Client: What chemical problem does this site on the Ruegeria NUDIX domain-containing protein pose for a minibinder?

The target sequence is: MKARLLLHDLPKAARQPILRQSSALCFRIKRGRPKVLLVTTRKSRRWIIPKGWLIPGLSPQETALQEAWEEAGVSGRINGARLGQFLHHKHHSNRPPSLCLVDVFPVHVSTVSQEYPEKTERRRKWFSPKKAALKVDSHELAELLRDFKPYSH

The starting binder is: MRYYFPFSPEKREALKEILDELLELIERNRISEEFKELLKFFILALAVEGDLDALSVAVRMVHKDFGTPEEQNEAYEEIERRLEELKRR

Structure prediction before any mutation:
């Protein structure tokens, strides 16, 4: 009851744009079963899906495709509507932590390349949806991965 | 300037009550004071934009991923339920 939004909090919130990223839940069908692709983050080597800041001039979906190429060396097509969202938290040693809202788009992979921009900076690996859900830190992303069905959008 | 959420008066009042309680819960989470302030501003920004789906995601992630004391779990679950009900109206 005593917690209220203070007047000075309103101008700050209204002035700070929500940081947004797009991400790609990259999948393929192997022997009738979906597999999904994870990559590691650069510094902490944690498993996540390819993602990045919205690119000026590209839609959120086009951004997701571009990040899938750059981070994971895969190409394909958006396979339906946004699957959901999760929050990504980054700790910075010499500045405030950052928080962004990440859209998740399904990408049906057609090509997997051996050479790609971030090959030397990140690992990539295919997992079953259930195994992928066990690898990621975000509960919301884990649920999206665990429940992923490629043709139920 | 008063808060403006882009909803009907009834939905706006219900959301204010939910946010009031949520911000109190975040104060008790086991995270830095700096991160508490970041979460509160992020939540308020989503509410001002009227993005209740993103707000629901944010509340669930704050609850599950950002240092919630165990004794606060039921309070967060109640907020999550109230927010989901509000989305359907």
């Amino acid at each position: 009851m005593k917690a209220r939004l203070l007047l000075h909090d309103l101008p700050k919130a209204a002035r700070q744009p929500i940081l947004r990223q797009s991400s790609a839940l990259c999948f393929r069908i192997k022997r009738g079963r979906p597999k999904v692709l994870l990559v590691t983050t650069r510094k902490s080597r944690r498993w996540i899906i390819p993602k990045g800041w919205l690119i000026p001039g590209l839609s959120p979906q086009e951004t997701a495709l571009q990040e899938a190429w750059e981070e994971a060396g895969v190409s394909g097509r958006i396979n339906g509507a946004r699957l959901g969202q999760f929050l990504h938290h980054k700790h910075h040693s010499n500045r405030p932590p950052s928080l962004c809202l990440v859209d998740v788009f399904p990408v049906h992979v057609s090509t997997v390349s051996q050479e790609y921009p971030e090959k030397t900076e990140r690992r990539r690996k295919w997992f079953s949806p259930k195994k992928a859900a066990l690898k990621v830190d975000s509960h919301e992303l884990a649920e999206l991965l665990r429940d992923f069905k490629p043709y139920s959008h | 300037m008063r808060y403006y959420f882009p909803f009907s008066p009834e939905k706006r009042e219900a959301l204010k009550e939910i946010l009031d309680e949520l911000l109190e819960l975040i104060e008790r989470n086991r995270i830095s004071e700096e991160f508490k302030e970041l979460l509160k501003f992020f939540i308020l920004a989503l509410a001002v934009e009227g993005d209740l789906d993103a707000l629901s995601v944010a509340v669930r992630m704050v609850h599950k991923d950002f240092g919630t004391p165990e004794e606060q779990n039921e309070a967060y679950e109640e907020i999550e339920r109230r927010l989901e009900e509000l989305k359907r109206r």

Consultant: The binder has to cover hydrophobic side chains spread over strands, loops and a helix while accommodating the charged groups beside them. At the start, its second helix lays Phe35, Leu38 and Phe42 across a target surface that includes Ile18, Leu87, Pro97 and Leu99. Binder Glu49 and Asp51 pair with target Arg20, and binder Arg60 with target Glu140. All structures and binding effects here are computed, not measured.

Client: In the first round, does a binder with lysine in place of Glu49 and alanine in place of Asp51 outperform the start?

Consultant: No, it is predicted to underperform badly, with no reliable bound arrangement. Both salt bridges to target Arg20 lose their acids, and lysine probably adds repulsion, though the two mutations are not separated.

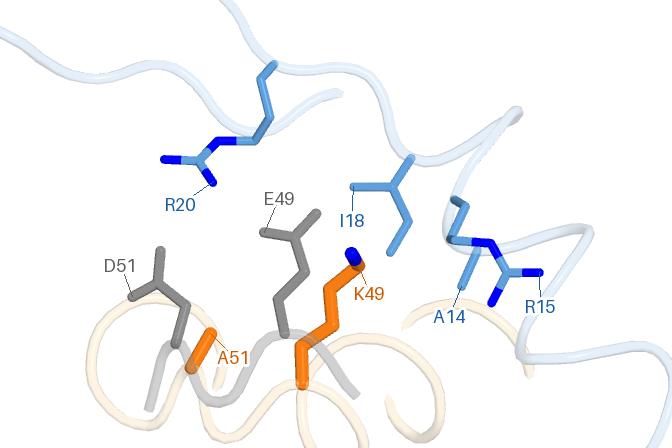
Lysine in place of Glu49 and alanine in place of Asp51 near target Ile18 and Arg20, with old side chains gray, new ones orange and target residues blue. Each close-up shows one of several predicted models, with close polar atoms joined by dashes; the text follows the consensus of the predictions, so the two can differ.

Client: Summarise the binding consequence of glutamine in place of Arg2 with phenylalanine in place of Tyr3.

Consultant: Predicted binding is enhanced, making this the running best. In the binder's opening loop, Tyr3 touched target Leu10, while Phe3 also reaches target Pro11. Position 2 has no lasting contact either way. The extra nonpolar contact may help, but neither mutation can be credited alone.

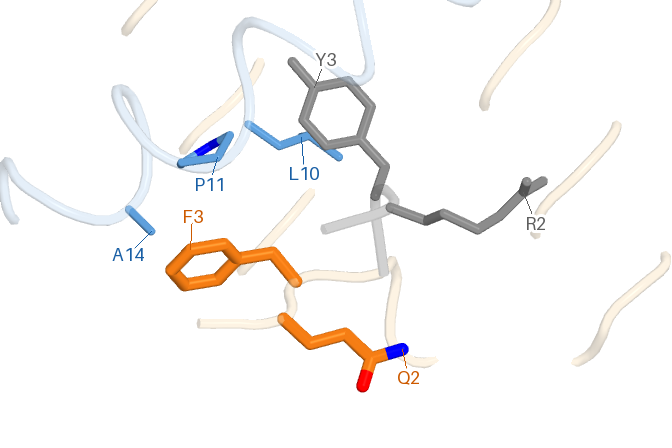
Glutamine in place of Arg2 and phenylalanine in place of Tyr3, with target Leu10 and Pro11 and the old binder overlaid on the new pose.

Client: I'm deciding whether to order alanine in place of Phe35. Does it bind better or worse than the running best?

Consultant: Worse; predicted binding drops sharply. The second-helix ring rested against target His89 and Pro97, and without it the binder has no dependable placement. A methyl group is probably too small to fill that space.

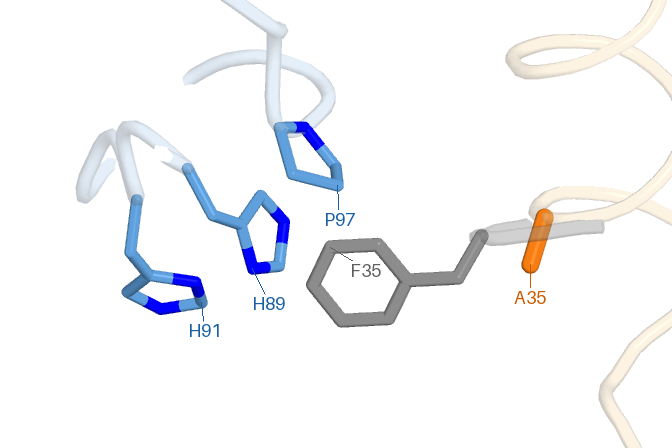
Alanine in place of Phe35, near target His89 and Pro97.

Client: Does aspartate in place of Glu34 with tyrosine in place of Phe42 make a poorer binder?

Consultant: Yes, a far poorer one in the prediction, with its position uncertain. Glu34 touched target Pro97, while Phe42 sat among target Ile18, Leu87, Leu99, Cys100 and Leu101. Burying a hydroxyl there could be costly, although the shorter acid may contribute.

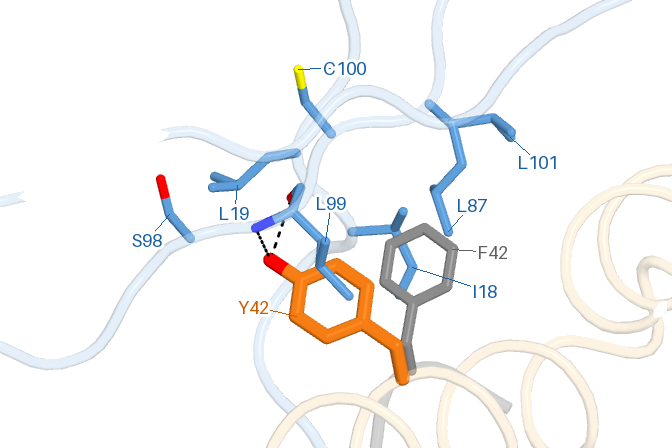
Tyrosine in place of Phe42, among target Ile18, Leu87, Leu99 and Leu101.

Client: Can you tell me whether valine in place of Lys16 with valine in place of Phe42 damages the interface?

Consultant: Yes, binding is expected to suffer greatly. Of the ring's partners, Val42 keeps only target Leu99. In the first helix, Lys16 grazed target Leu6 and Leu7, whereas Val16 meets target Arg4, which also gains a salt bridge from binder Glu13. Those gains apparently cannot replace the central packing.

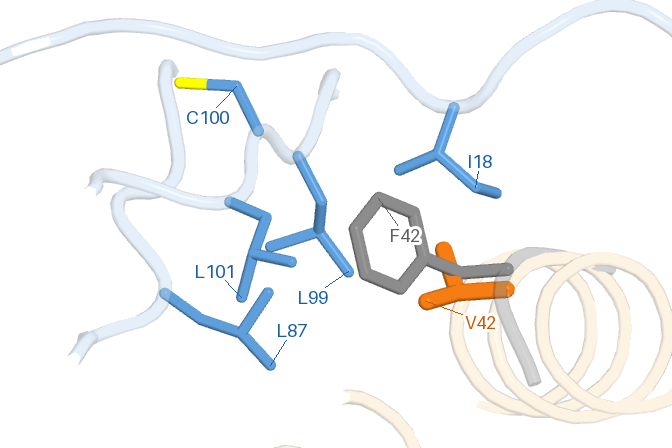
Valine in place of Phe42, with target Ile18, Leu87, Leu99 and Leu101.

Client: Does histidine in place of Leu38 with tyrosine in place of Val57 outperform the running best?

Consultant: No, it is modelled to underperform by a wide margin, and no convincing complex emerges. Leu38 lay along target Pro97, Ser98 and Leu99, and third-helix Val57 against target Gln85, Phe86 and Glu140. Histidine's polarity, tyrosine's bulk or both may spoil the fit.

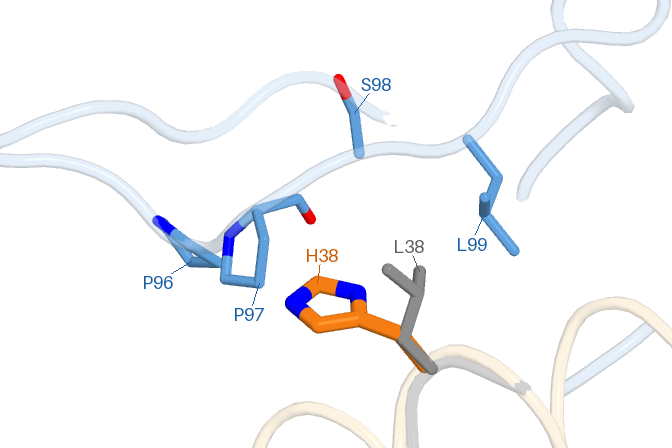
Histidine in place of Leu38, overlaid on the earlier pose beside target Pro97, Ser98 and Leu99.

Client: What is the binding consequence of methionine in place of Glu49?

Consultant: Greatly reduced binding is predicted. Methionine keeps glutamate's contact with target Ile18 but loses the salt bridge to target Arg20. As this mutation comes alone, it suggests that the charge matters, even with binder Asp51 still present.

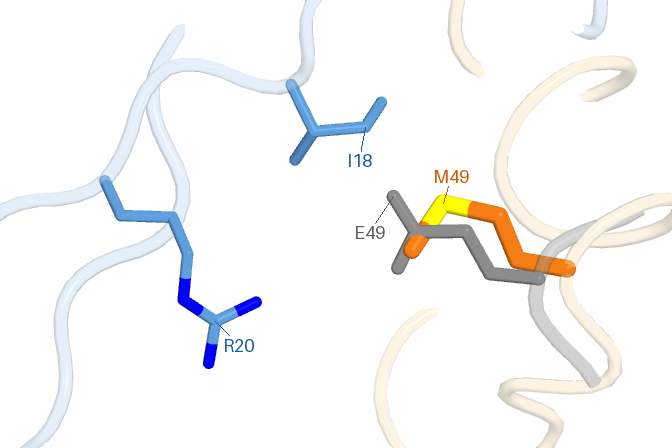
Methionine in place of Glu49, beside target Ile18 and Arg20.

Client: If I order proline in place of Ala54 with glutamate in place of Val57, should I expect better or worse binding?

Consultant: Much worse; computed binding drops and the docking becomes unreliable. Ala54 touched target Leu101, and Val57 lay against target Gln85, Phe86 and Glu140. Proline may distort the third helix, while glutamate may repel target Glu140.

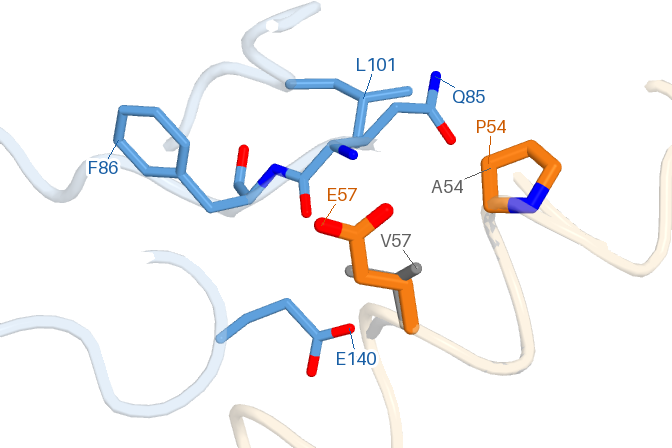
Proline in place of Ala54 and glutamate in place of Val57, overlaid on the earlier pose near target Phe86, Leu101 and Glu140.

Client: Is the variant with glutamate in place of Ala45 a poorer binder?

Consultant: Yes, it is predicted to be much poorer. This second-helix position touches target Ile18 before and after, and binder Lys16 gains contact with target Leu7, so the contacts alone don't explain it. Stripping water from a charge beside isoleucine is one plausible cost.

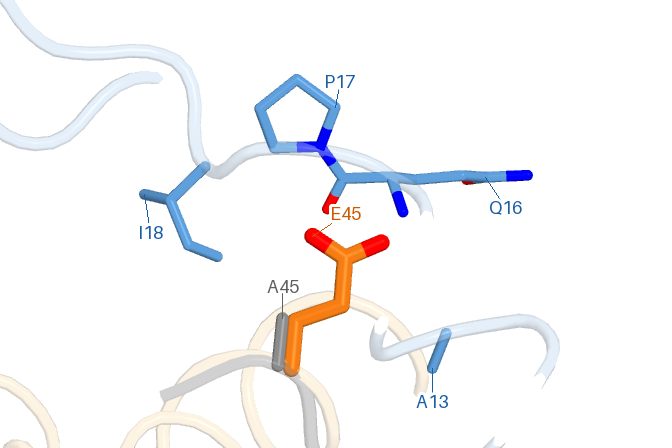
Glutamate in place of Ala45, near target Gln16, Pro17 and Ile18.

Client: Would tyrosine in place of Phe3 with methionine in place of Phe41 damage the interface?

Consultant: No, predicted binding benefits, and this becomes the running best. Second-helix Met41 touches target Lys12 and Ala13, as the ring did. The restored Tyr3 gives up its contacts, while binder Tyr4 takes over target Leu10 and Pro11 and reaches target Ala14. The loop may settle better, but which mutation helps is unresolved.

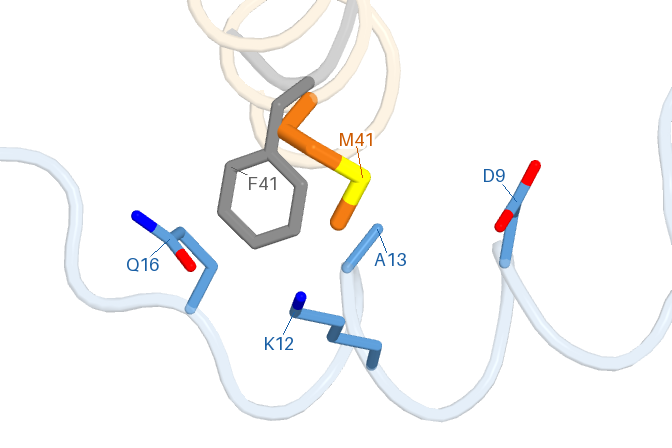
Methionine in place of Phe41, beside target Lys12 and Ala13.

Client: Does alanine in place of Met61 outperform that design?

Consultant: Yes, it outperforms in the prediction and is carried forward. Third-helix Met61 touched target Leu87 and Glu140, and alanine keeps only the leucine. Binder Leu39 gains target Leu99, while some other contacts go, including binder Val57 with target Glu140. The smaller residue may let the helices seat differently, though the contacts give no clear explanation.

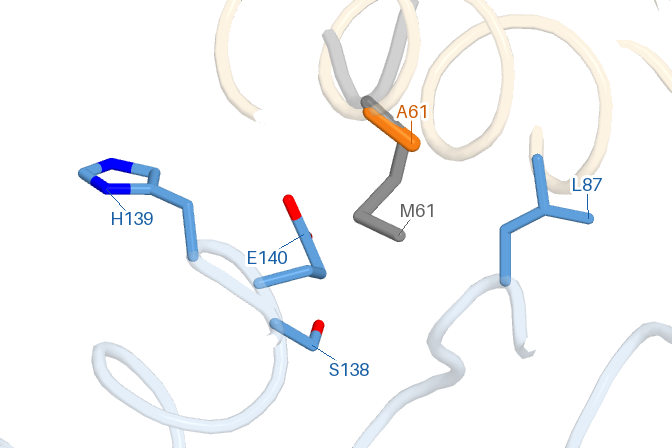
Alanine in place of Met61, near target Leu87 and Glu140.

Client: Sum up the effect of isoleucine in place of Phe5 with tryptophan in place of Leu46.

Consultant: Modelled binding is greatly reduced. Ile5 loses the loop's contact from that position to target Leu10. Trp46 keeps target Ile18 and extends to target Leu87 and Leu101, while binder Phe42 loses target Ile18, Leu87 and Cys100. The larger ring seems to crowd out its neighbour.

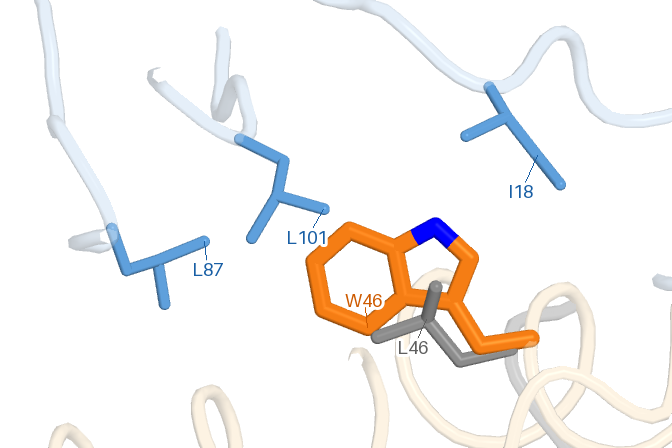
Tryptophan in place of Leu46, with target Ile18, Leu87 and Leu101.

Client: I'm considering phenylalanine in place of Glu34 with leucine in place of Asp65. Better or worse?

Consultant: Far worse; predicted binding drops, leaving no trustworthy placement. Glu34 touched target Pro97. Third-helix Asp65 lay against target Ser138 and His139, hydrogen bonding to the histidine's backbone. Leucine's side chain cannot make that bond, a plausible cause, though the new ring may also interfere.

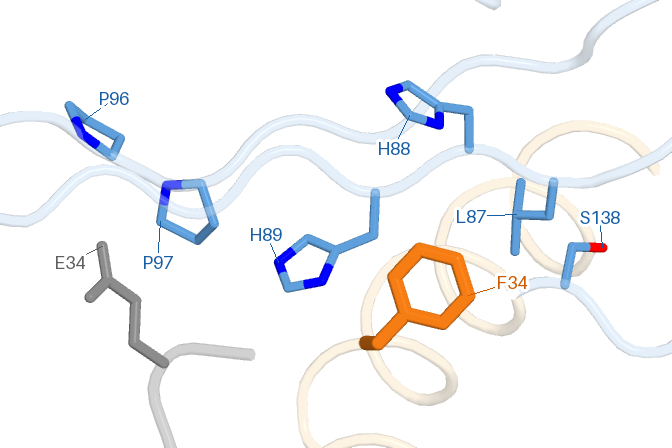
Phenylalanine in place of Glu34, overlaid on the earlier pose near target His89, Pro96 and Pro97.

Client: Does glutamate in place of Tyr4 give a poorer binder?

Consultant: No, an equivalent one is predicted, so the running best stays. Its packing against target Leu10 and Pro11 disappears, while binder Val57 regains target Glu140. This loop contact appears dispensable.

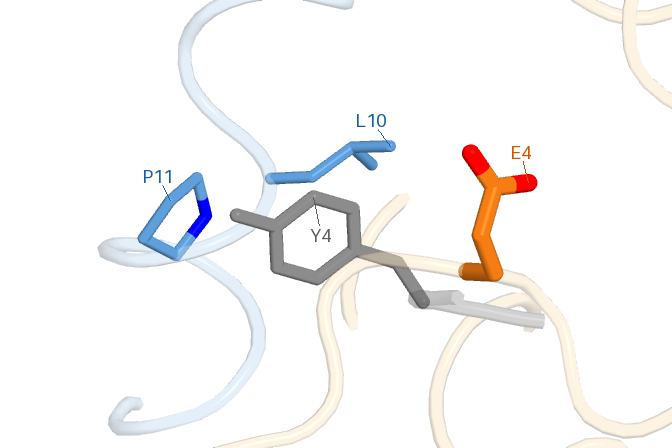
Glutamate in place of Tyr4, near target Leu10 and Pro11.

Client: Can you tell whether arginine in place of Lys16 harms the interface?

Consultant: No harm is expected; binding holds about level, and the mutation is not kept. Lysine rested on target Leu7, while arginine only brushes target Leu5, suggesting that the contact contributes little.

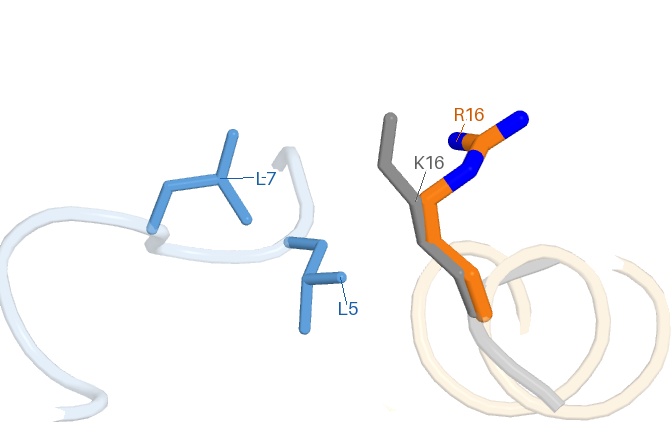
Arginine in place of Lys16, near target Leu5 and Leu7.

Client: Does glutamate in place of Tyr4 with asparagine in place of Ala58 outperform the running best?

Consultant: No, it is predicted to underperform severely, without a well-defined complex. Tyr4 touched target Leu10 and Pro11, but the same mutation alone was neutral, which points to Asn58. Third-helix Ala58 just grazed target Leu87, and a larger, polar amide probably fits poorly there.

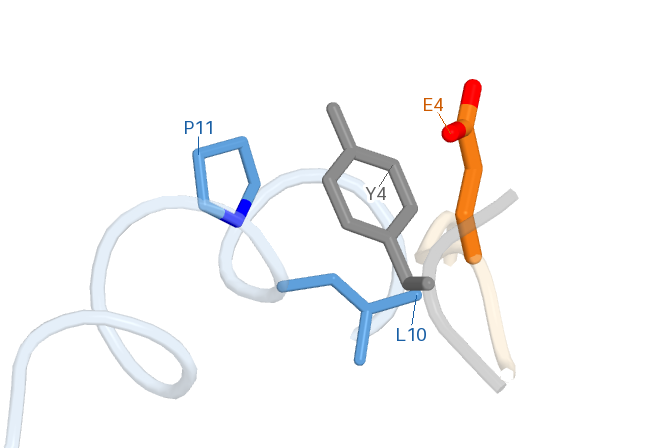
Glutamate in place of Tyr4, overlaid on the earlier pose beside target Leu10 and Pro11.

Client: Summarise the round with glutamate in place of Leu23 and serine in place of Glu34.

Consultant: Computed binding is essentially unaltered, and the running best stands. First-helix position 23 shifts from target Leu6 to Leu5, Ser34 lets go of target Pro97, and binder Tyr4 loses target Pro11. This tolerance at position 34 hints that its partner mutations mattered more in earlier rounds, although its substitutions differed.

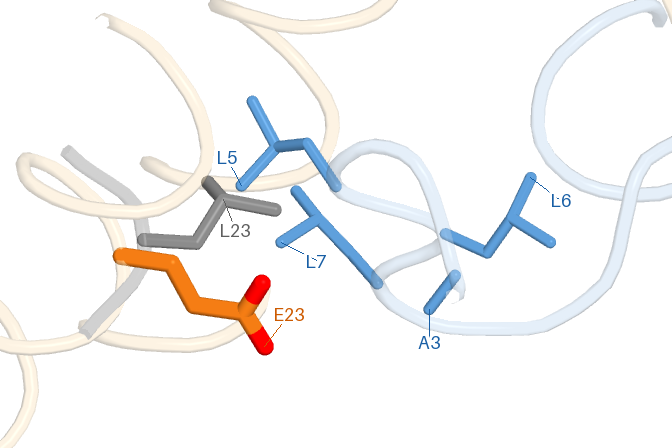
Glutamate in place of Leu23, near target Leu5 and Leu6.

Client: Would an order of glycine in place of Lys16 with lysine in place of Leu46 get me better or worse binding?

Consultant: Worse; predicted binding drops. Lys46 still touches target Ile18 but brings positive charge near target Arg20. Gly16 only skims target Leu7, where lysine packed, and binder Tyr4 loses target Leu10 and Pro11. Repulsion or a loosened first helix may outweigh new contacts, such as binder Phe5 with target Leu7.

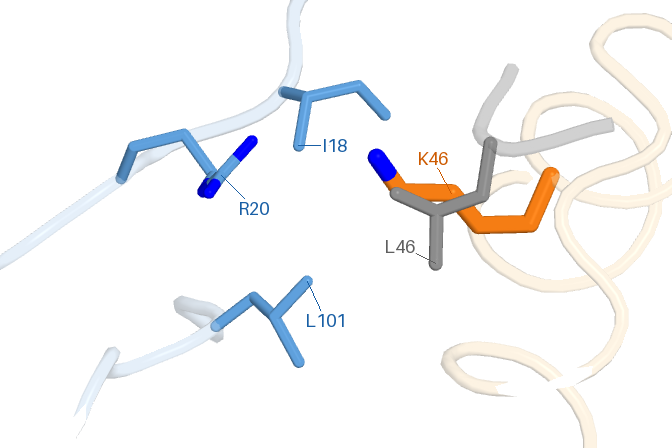
Lysine in place of Leu46, beside target Ile18 and Arg20.

Client: Which design comes out best overall?

Consultant: The one with glutamine in place of Arg2, methionine in place of Phe41 and alanine in place of Met61, with position 3 back to tyrosine. It is predicted to bind far better than the start, with a confidently modelled interface.

Its sequence is: MQYYFPFSPEKREALKEILDELLELIERNRISEEFKELLKMFILALAVEGDLDALSVAVRAVHKDFGTPEEQNEAYEEIERRLEELKRR

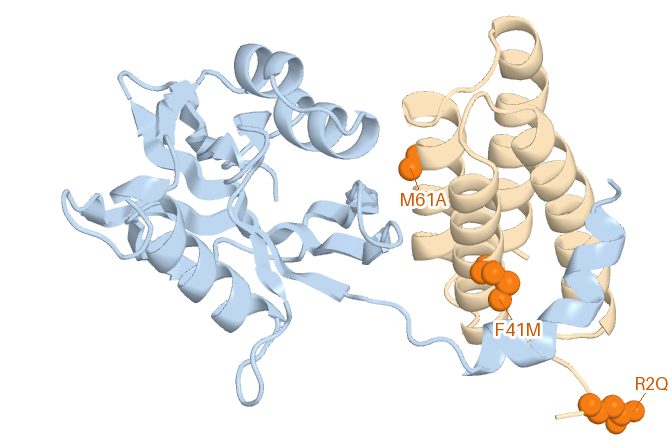
The final complex, with the target pale blue, the binder pale orange and side chains that differ from the start as orange spheres.

Client: So what does this target want from a binder?

Consultant: The predictions favor a closely fitted hydrophobic second helix: Phe35 against target His89 and Pro97, Leu38 along target Pro97 to Leu99, Phe42 among target Ile18, Leu87 and Leu99, and Ala45 and Leu46 on target Ile18. Beside it, they favor acids facing target Arg20, most clearly Glu49. The best third helix presents compact Ala54, Val57, Ala58 and Ala61, with Arg60 pairing with target Glu140 and Asp65 bonding to the backbone of target His139. Single mutations support the choices at binder positions 35, 45, 49 and 61; the rest are less certain.

Binder positions 4, 16, 23 and 34 tolerate some change. The predictions argue against shrinking the central phenylalanines, crowding Phe42, putting polar or charged groups on the hydrophobic patch, introducing proline into the third helix, or bringing positive charge toward target Arg20.